Student: The target is a phasin domain-containing protein from an unclassified Bradyrhizobium.

Target sequence: MSDVSQRSAATDEPLATDAASQLVKANKYAFSLWVSSQNVLLDEMMFAGNEILVRAVEETRIFNEFLVKLAEAHSVKDLGTIYQECTRHQLDFVRRDTERLLKHSDRVIHNTAKLVETWRLN

Starting binder: LARLGMLAVKGVAGRIIARYNPPDGSDDSKRLAEELFEELKAAARVMIPPVRRELRELERAARNN

Predicted starting complex, target first:
Amino acid sequence: MSDVSQRSAATDEPLATDAASQLVKANKYAFSLWVSSQNVLLDEMMFAGNEILVRAVEETRIFNEFLVKLAEAHSVKDLGTIYQECTRHQLDFVRRDTERLLKHSDRVIHNTAKLVETWRLN
Amino acid sequence: LARLGMLAVKGVAGRIIARYNPPDGSDDSKRLAEELFEELKAAARVMIPPVRRELRELERAARNN
């Protein structure tokens, strides 16, 4: 049994029909924004998908090499060397990821702006 | 997964190095660092097979894309 007393919850709204119309309009607009956001995200995922896989392979390969070197290490001094090498690789990946993130953010902002302008101009 | 694993292992390694090279270099701190080092090596050996499997799966996926 659903309670449809949504009309009186607004107390100061004697125009329950107007409030219901605004709710329907807002819900339709929110759904449209949600769909548009999914399309932008999907486009970004398709563009970045191959790069993400290649990066994941590189990171996993370096992690495996790191684990092998760690397992073969003979002293804590060797660990220090391995640690510095790992840090250098991580900094390189962070630098590349930051550049890639900025590039993707620019594309997402640009595509979203075009989508919004297309919607408003039409 | 690999990024989180690397951060965790690197964090443990950093703690081991710090305990091994303290300015006040106590023998107890070095001994603890060596014990943690052996534990870290054992963990690395356990992690290698699943990481290699993940690597091969990722390489296969990248080739198919």
């Amino acid at each position: 049994m659903s309670d449809v007393s949504q009309r009186s919850a607004a107390t100061d709204e004697p125009l329950a029909t107007d409030a219901a119309s605004q709710l329907v309009k807002a819900n339709k607009y929110a759904f449209s924004l949600w769909v548009s956001s999914q399309n932008v995200l999907l486009d970004e995922m398709m563009f970045a998908g191959n790069e993400i896989l290649v990066r994941a392979v590189e990171e996993t390969r370096i992690f495996n090499e790191f684990l092998v070197k760690l397992a073969e290490a003979h002293s804590v001094k060797d660990l220090g060397t391995i640690y510095q090498e790992c840090t250098r690789h991580q900094l390189d990946f962070v630098r590349r990821d930051t550049e890639r993130l900025l590039k993707h953010s620019d594309r997402v902002i640009h595509n979203t702006a075009k989508l919004v302008e297309t919607w408003r101009l039409n | 997964l690999a990024r989180l694993g690397m951060l965790a292992v690197k964090g443990v390694a950093g703690r081991i190095i710090a305990r091994y090279n303290p300015p006040d270099g106590s023998d107890d701190s070095k001994r603890l660092a060596e014990e943690l080092f052996e534990e870290l090596k054992a963990a690395a050996r356990v992690m290698i097979p699943p990481v290699r499997r993940e690597l091969r799966e990722l390489e296969r996926a990248a080739r198919n894309n």

Tutor: Every structure and outcome here is computed, with nothing measured in a lab.

Student: The first candidate changes the binder's L to Q at position 7, F to V at 37, I to V at 48 and L to T at 55. What happens?

Tutor: Predicted affinity falls, so the starting binder remains our reference. No reliable placement emerges. F37 lay against target A73 to V76 and L79, I48 against L67 and V68, and L55 against V57, T60 and R61. Shrinking all three probably costs hydrophobic packing.

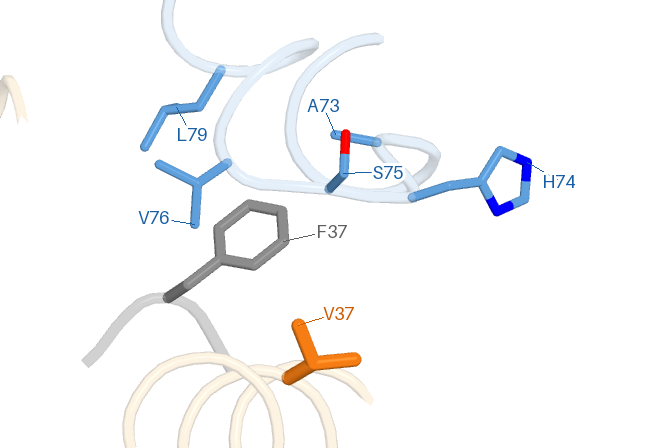
F to V at position 37 by target V76 and L79, with the old side chain gray, the new orange and the target blue. Throughout, dashed lines are the polar contacts of just the one model drawn; only those that persist from model to model count as bonds in the text.

Student: And G to L at position 5 with V to F at 9?

Tutor: Predicted affinity is essentially unchanged, and neither edit is kept. L5 meets target F63, and F9 reaches beyond F63 and F66 to L67 and L70, without evident benefit.

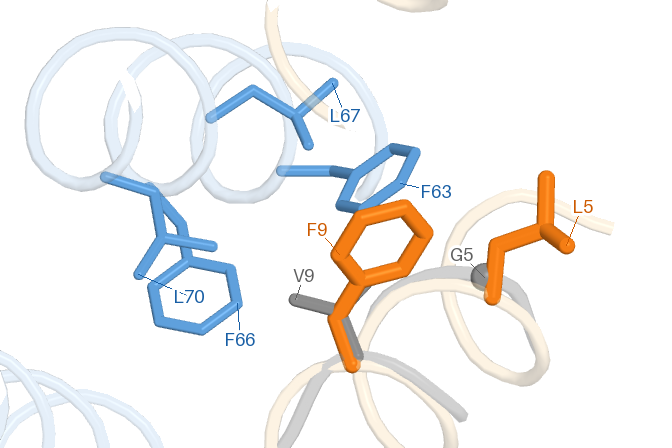
The edits at positions 5 and 9 beside target F63, F66, L67 and L70.

Student: What about A to I at position 2 with F to V at 37?

Tutor: The pair is predicted to weaken binding. A2 touched target T60 and F63, but the new arrangement is uncertain. Valine may be too short at 37, though that edit is never isolated.

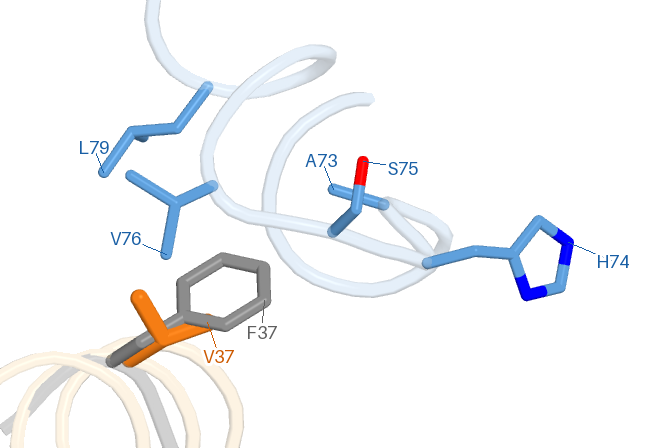
F to V at position 37 near target A73 to V76.

Student: M to F at position 6, K to Y at 10 and F to L at 37?

Tutor: This is expected to enhance affinity and becomes the reference. Position 6 trades target I62 for F66. Y10 retains contact with target Y83 and C86 and a hydrogen bond to T87, while L37 still covers S75, V76 and L79. The new rings plausibly suit this aromatic surface.

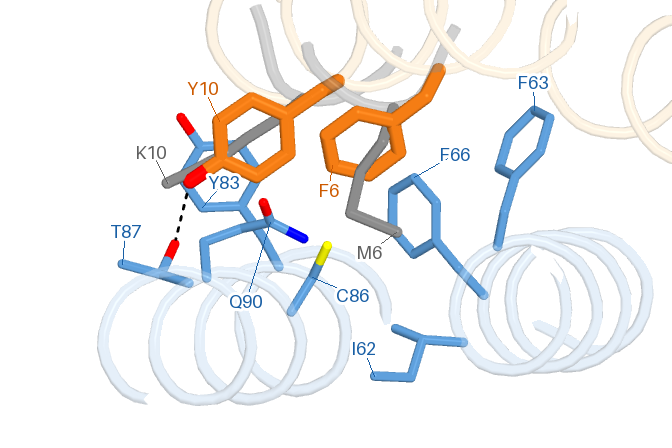
The edits at positions 6 and 10 among target F63, F66, Y83 and T87.

Student: G to S at position 5 and V to A at 12?

Tutor: Predicted affinity rises, and both carry forward. S5 rests on target F63, which glycine only grazed; position 12 has no lasting contact. Both edits may favor the helix.

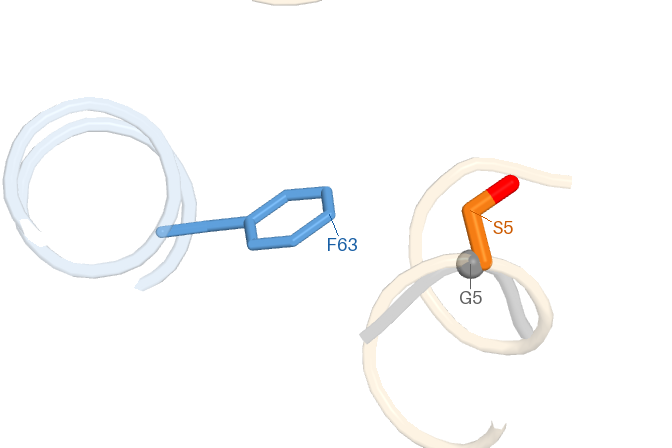
G to S at position 5 beside target F63.

Student: Y to L at position 10, K to M at 41, A to V at 44 and R to M at 52?

Tutor: Predicted affinity falls sharply, with no dependable pose. Y10, K41 and R52 hydrogen-bonded to target T87, the A73 backbone and N64, respectively, which nonpolar replacements are unlikely to reproduce.

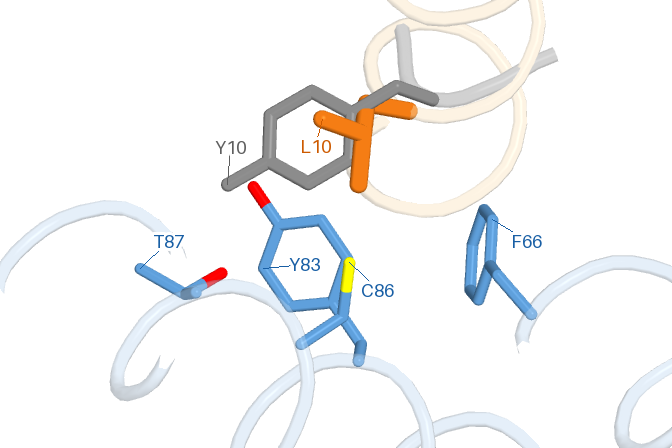
Y to L at position 10 near target Y83, C86 and T87.

Student: Y to F at position 10, K to P at 41, M to W at 47 and I to T at 48?

Tutor: These are expected to reduce affinity greatly. The complex is unresolved, but proline may disrupt the second helix, and M47 and I48 both lay on target L67.

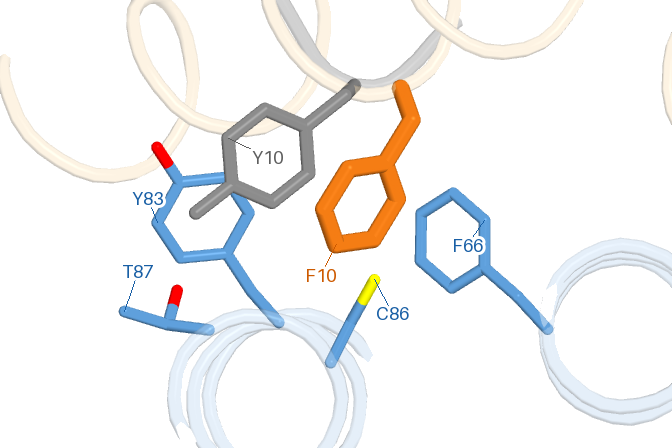
Y to F at position 10 near target Y83, C86 and T87.

Student: Y to F at position 20, A to E at 33, L to T at 55 and A to L at 61?

Tutor: This candidate is predicted to weaken binding substantially. T55 hydrogen-bonds to target T60 but loses leucine's contact with R61, and binder L37 leaves target V76 and L79. Lost packing may outweigh the new bond.

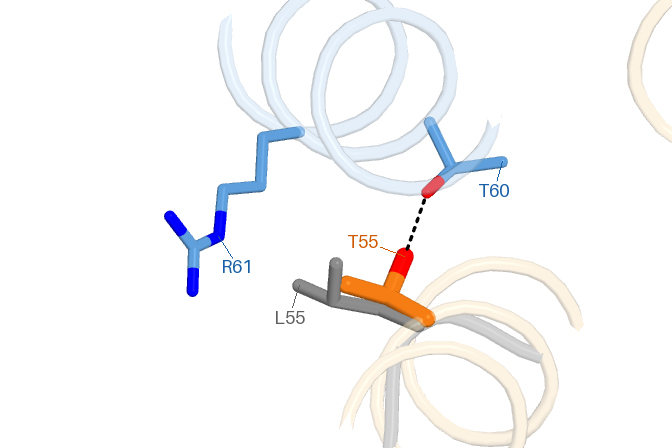
L to T at position 55 beside target T60 and R61.

Student: Y to N at position 10 with G to V at 14?

Tutor: Predicted affinity falls steeply, and the binder's placement is unclear. Asparagine removes the ring against target Y83 and C86, while valine may crowd Y83, which G14 just brushed.

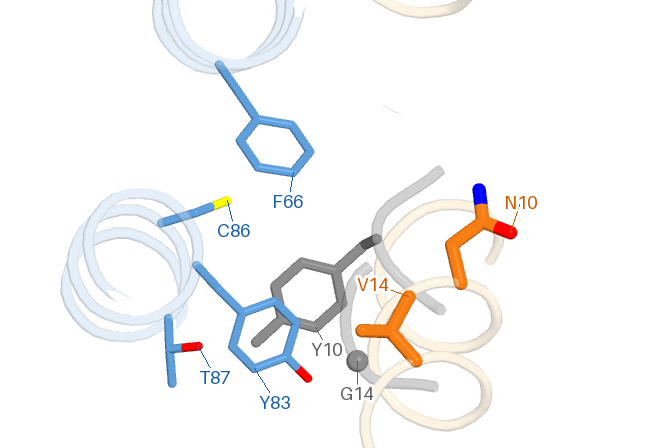
The edits at positions 10 and 14 near target Y83 and C86.

Student: G to I at position 14, A to H at 33, E to D at 34 and I to F at 48?

Tutor: They are expected to reduce affinity markedly. Without a trustworthy pose, crowding at target Y83 by I14, or at L67 and V68 by F48, is only a guess.

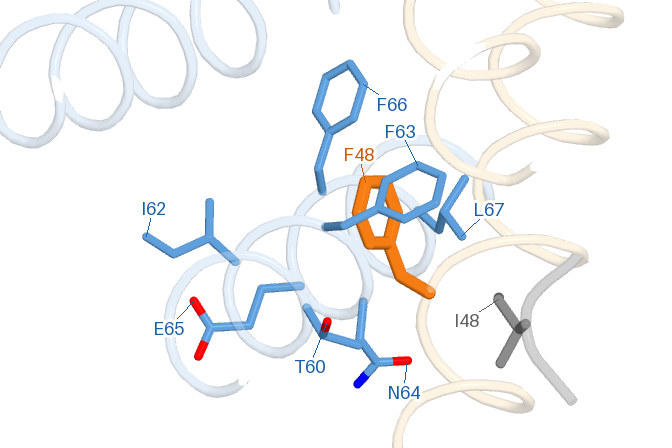
I to F at position 48 with target F63, N64 and L67.

Student: L to E at position 4 and P to S at 22?

Tutor: The pair is predicted to strengthen binding and joins the reference. Neither position holds a target contact before or after, so the effect seems indirect. Binder F6 gains target F66, and binder K41 gains L70.

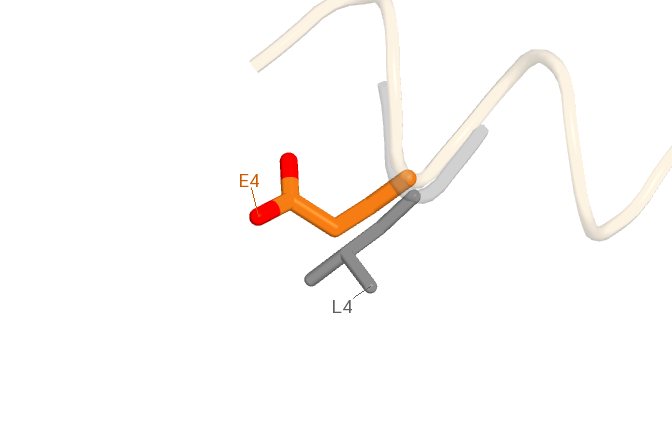
L to E at position 4, with no target residue close enough to draw.

Student: F to L at position 6, Y to F at 10 and I to Y at 17?

Tutor: Predicted affinity falls. L6 keeps only target F63, F10 lacks the hydroxyl that bonded to T87, and Y17 loses Y83. New contacts elsewhere apparently do not compensate.

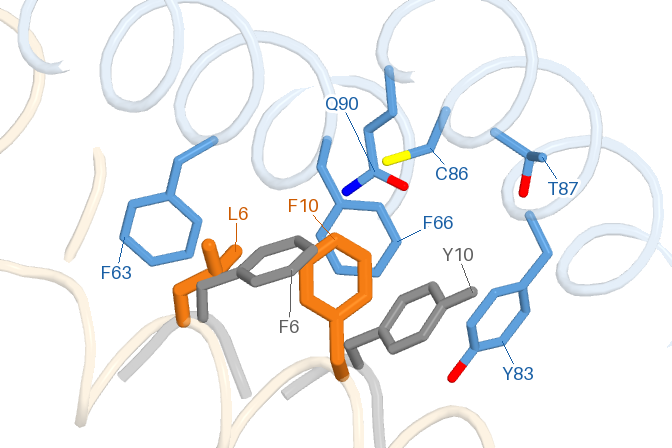
The edits at positions 6 and 10 among target F63, F66, Y83 and T87.

Student: A to R at position 44, R to S at 45, L to M at 58 and E to D at 59?

Tutor: These are predicted to weaken binding severely, leaving no credible pose. Arginine may not fit where A44 met target L70. Shortening R45 and E59 also risks their hydrogen bond to the target's A71 backbone and salt bridge to R61.

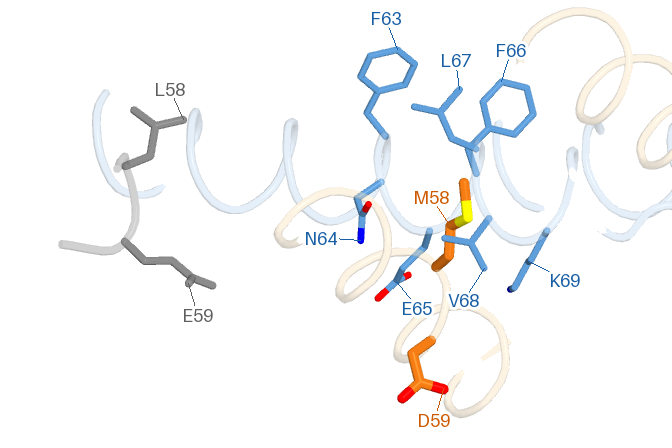
The edits at positions 58 and 59, with target F63 to K69.

Student: F to A at position 6, I to R at 16 and A to S at 44?

Tutor: Predicted affinity falls a long way. The binder shifts: position 6 leaves the target's F63 patch for A30 and L33, and position 16 leaves V76 and L79. Losing hydrophobic anchors probably lets it slide.

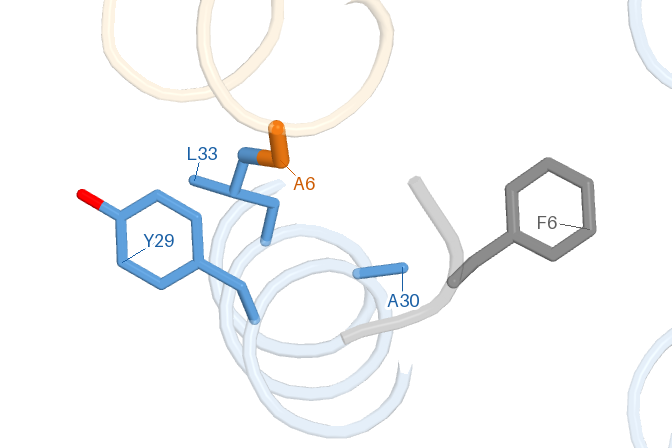
F to A at position 6 by target Y29, A30 and L33.

Student: V to I at position 51 and L to M at 58?

Tutor: Predicted affinity holds about level, so the reference stays. Both edits are conservative: I51 keeps target F63, N64 and L67, while M58 adds V57 to A56 and T60.

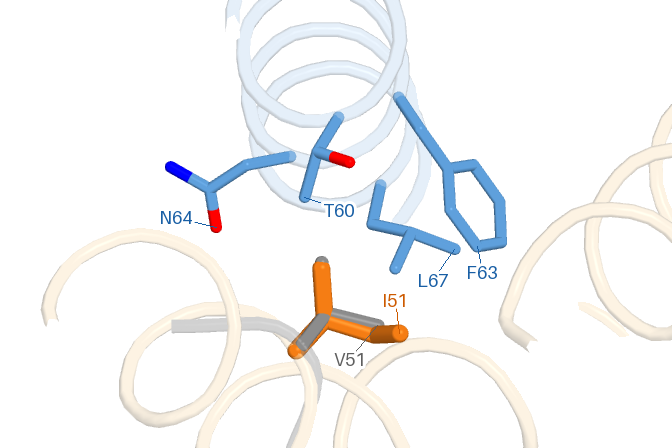
V to I at position 51 beside target F63, N64 and L67.

Student: A to K at position 2, I to F at 17, A to L at 44 and N to P at 65?

Tutor: This is expected to reduce affinity. K2 gains a hydrogen bond to target T60, but F17 loses target Y83, and P65 gives up N50 and L53.

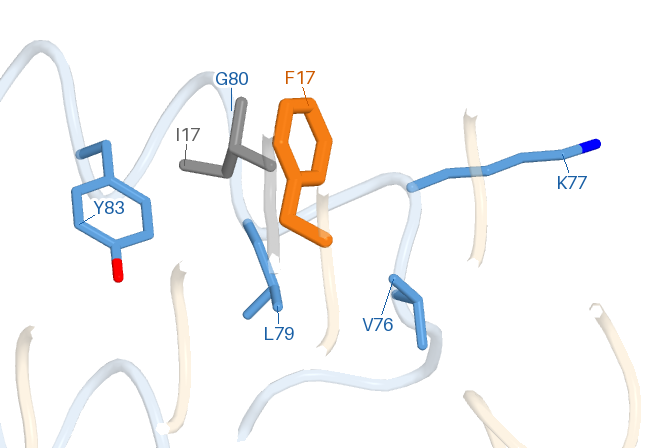
I to F at position 17 near target L79, G80 and Y83.

Student: L to S at position 1, F to K at 6, L to Q at 7 and A to R at 42?

Tutor: Predicted affinity rises, and all four are kept. K6 drops target F66, C86 and Q90 but stays on F63 and forms a salt bridge with target E59. Binder Y10 moves from target Y83 and T87 toward F63 and F66. The other edits add polarity away from the interface, so credit cannot go to lysine alone.

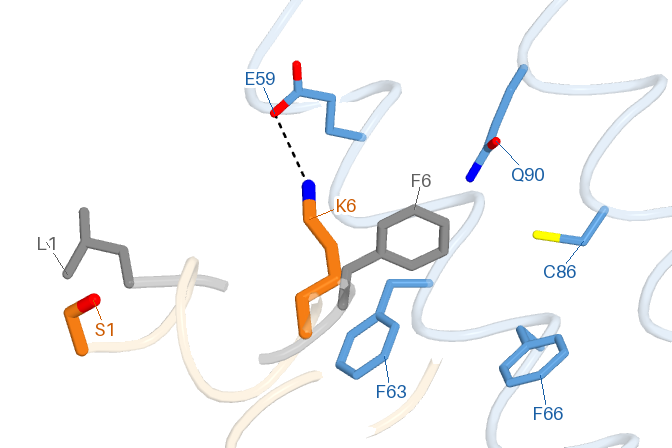
The edits at positions 1 and 6, with target E59, F63 and F66.

Student: Which design is best overall?

Tutor: That one, with predicted affinity far above the start: SARESKQAVYGAAGRIIARYNSPDGSDDSKRLAEELLEELKRAARVMIPPVRRELRELERAARNN

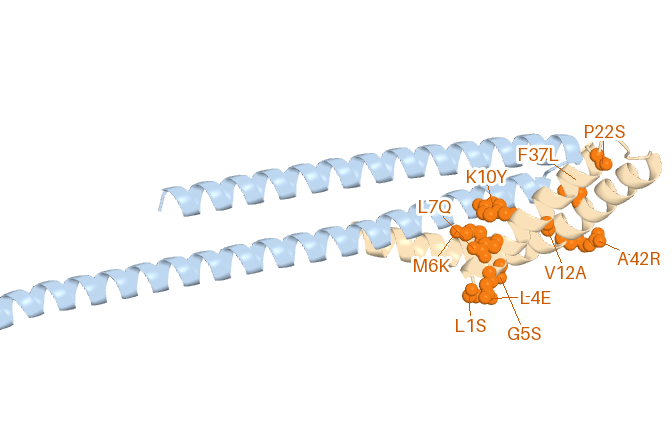
The final complex, target pale blue and binder pale orange, with side chains changed from the start as orange spheres.

Student: What does this target want from a binder?

Tutor: The predictions favor two helices with a hydrophobic face. Binder V9 and Y10 cover target F63 and F66; I16, I17 and L37 gather around target L79; and I48, V51, L55 and L58 follow the target helix from V68 to A56. Charged side chains border them: binder R3 and K6 pair with target E59, binder E59 with target R61, and binder K41 and R45 bond to the target backbone.

They favor keeping tyrosine at binder position 10, and disfavor bulk at 14 and 44, aromatics at 17, valine at 37 and threonine at 55. Those edits all come in combinations, so each warning is an inference.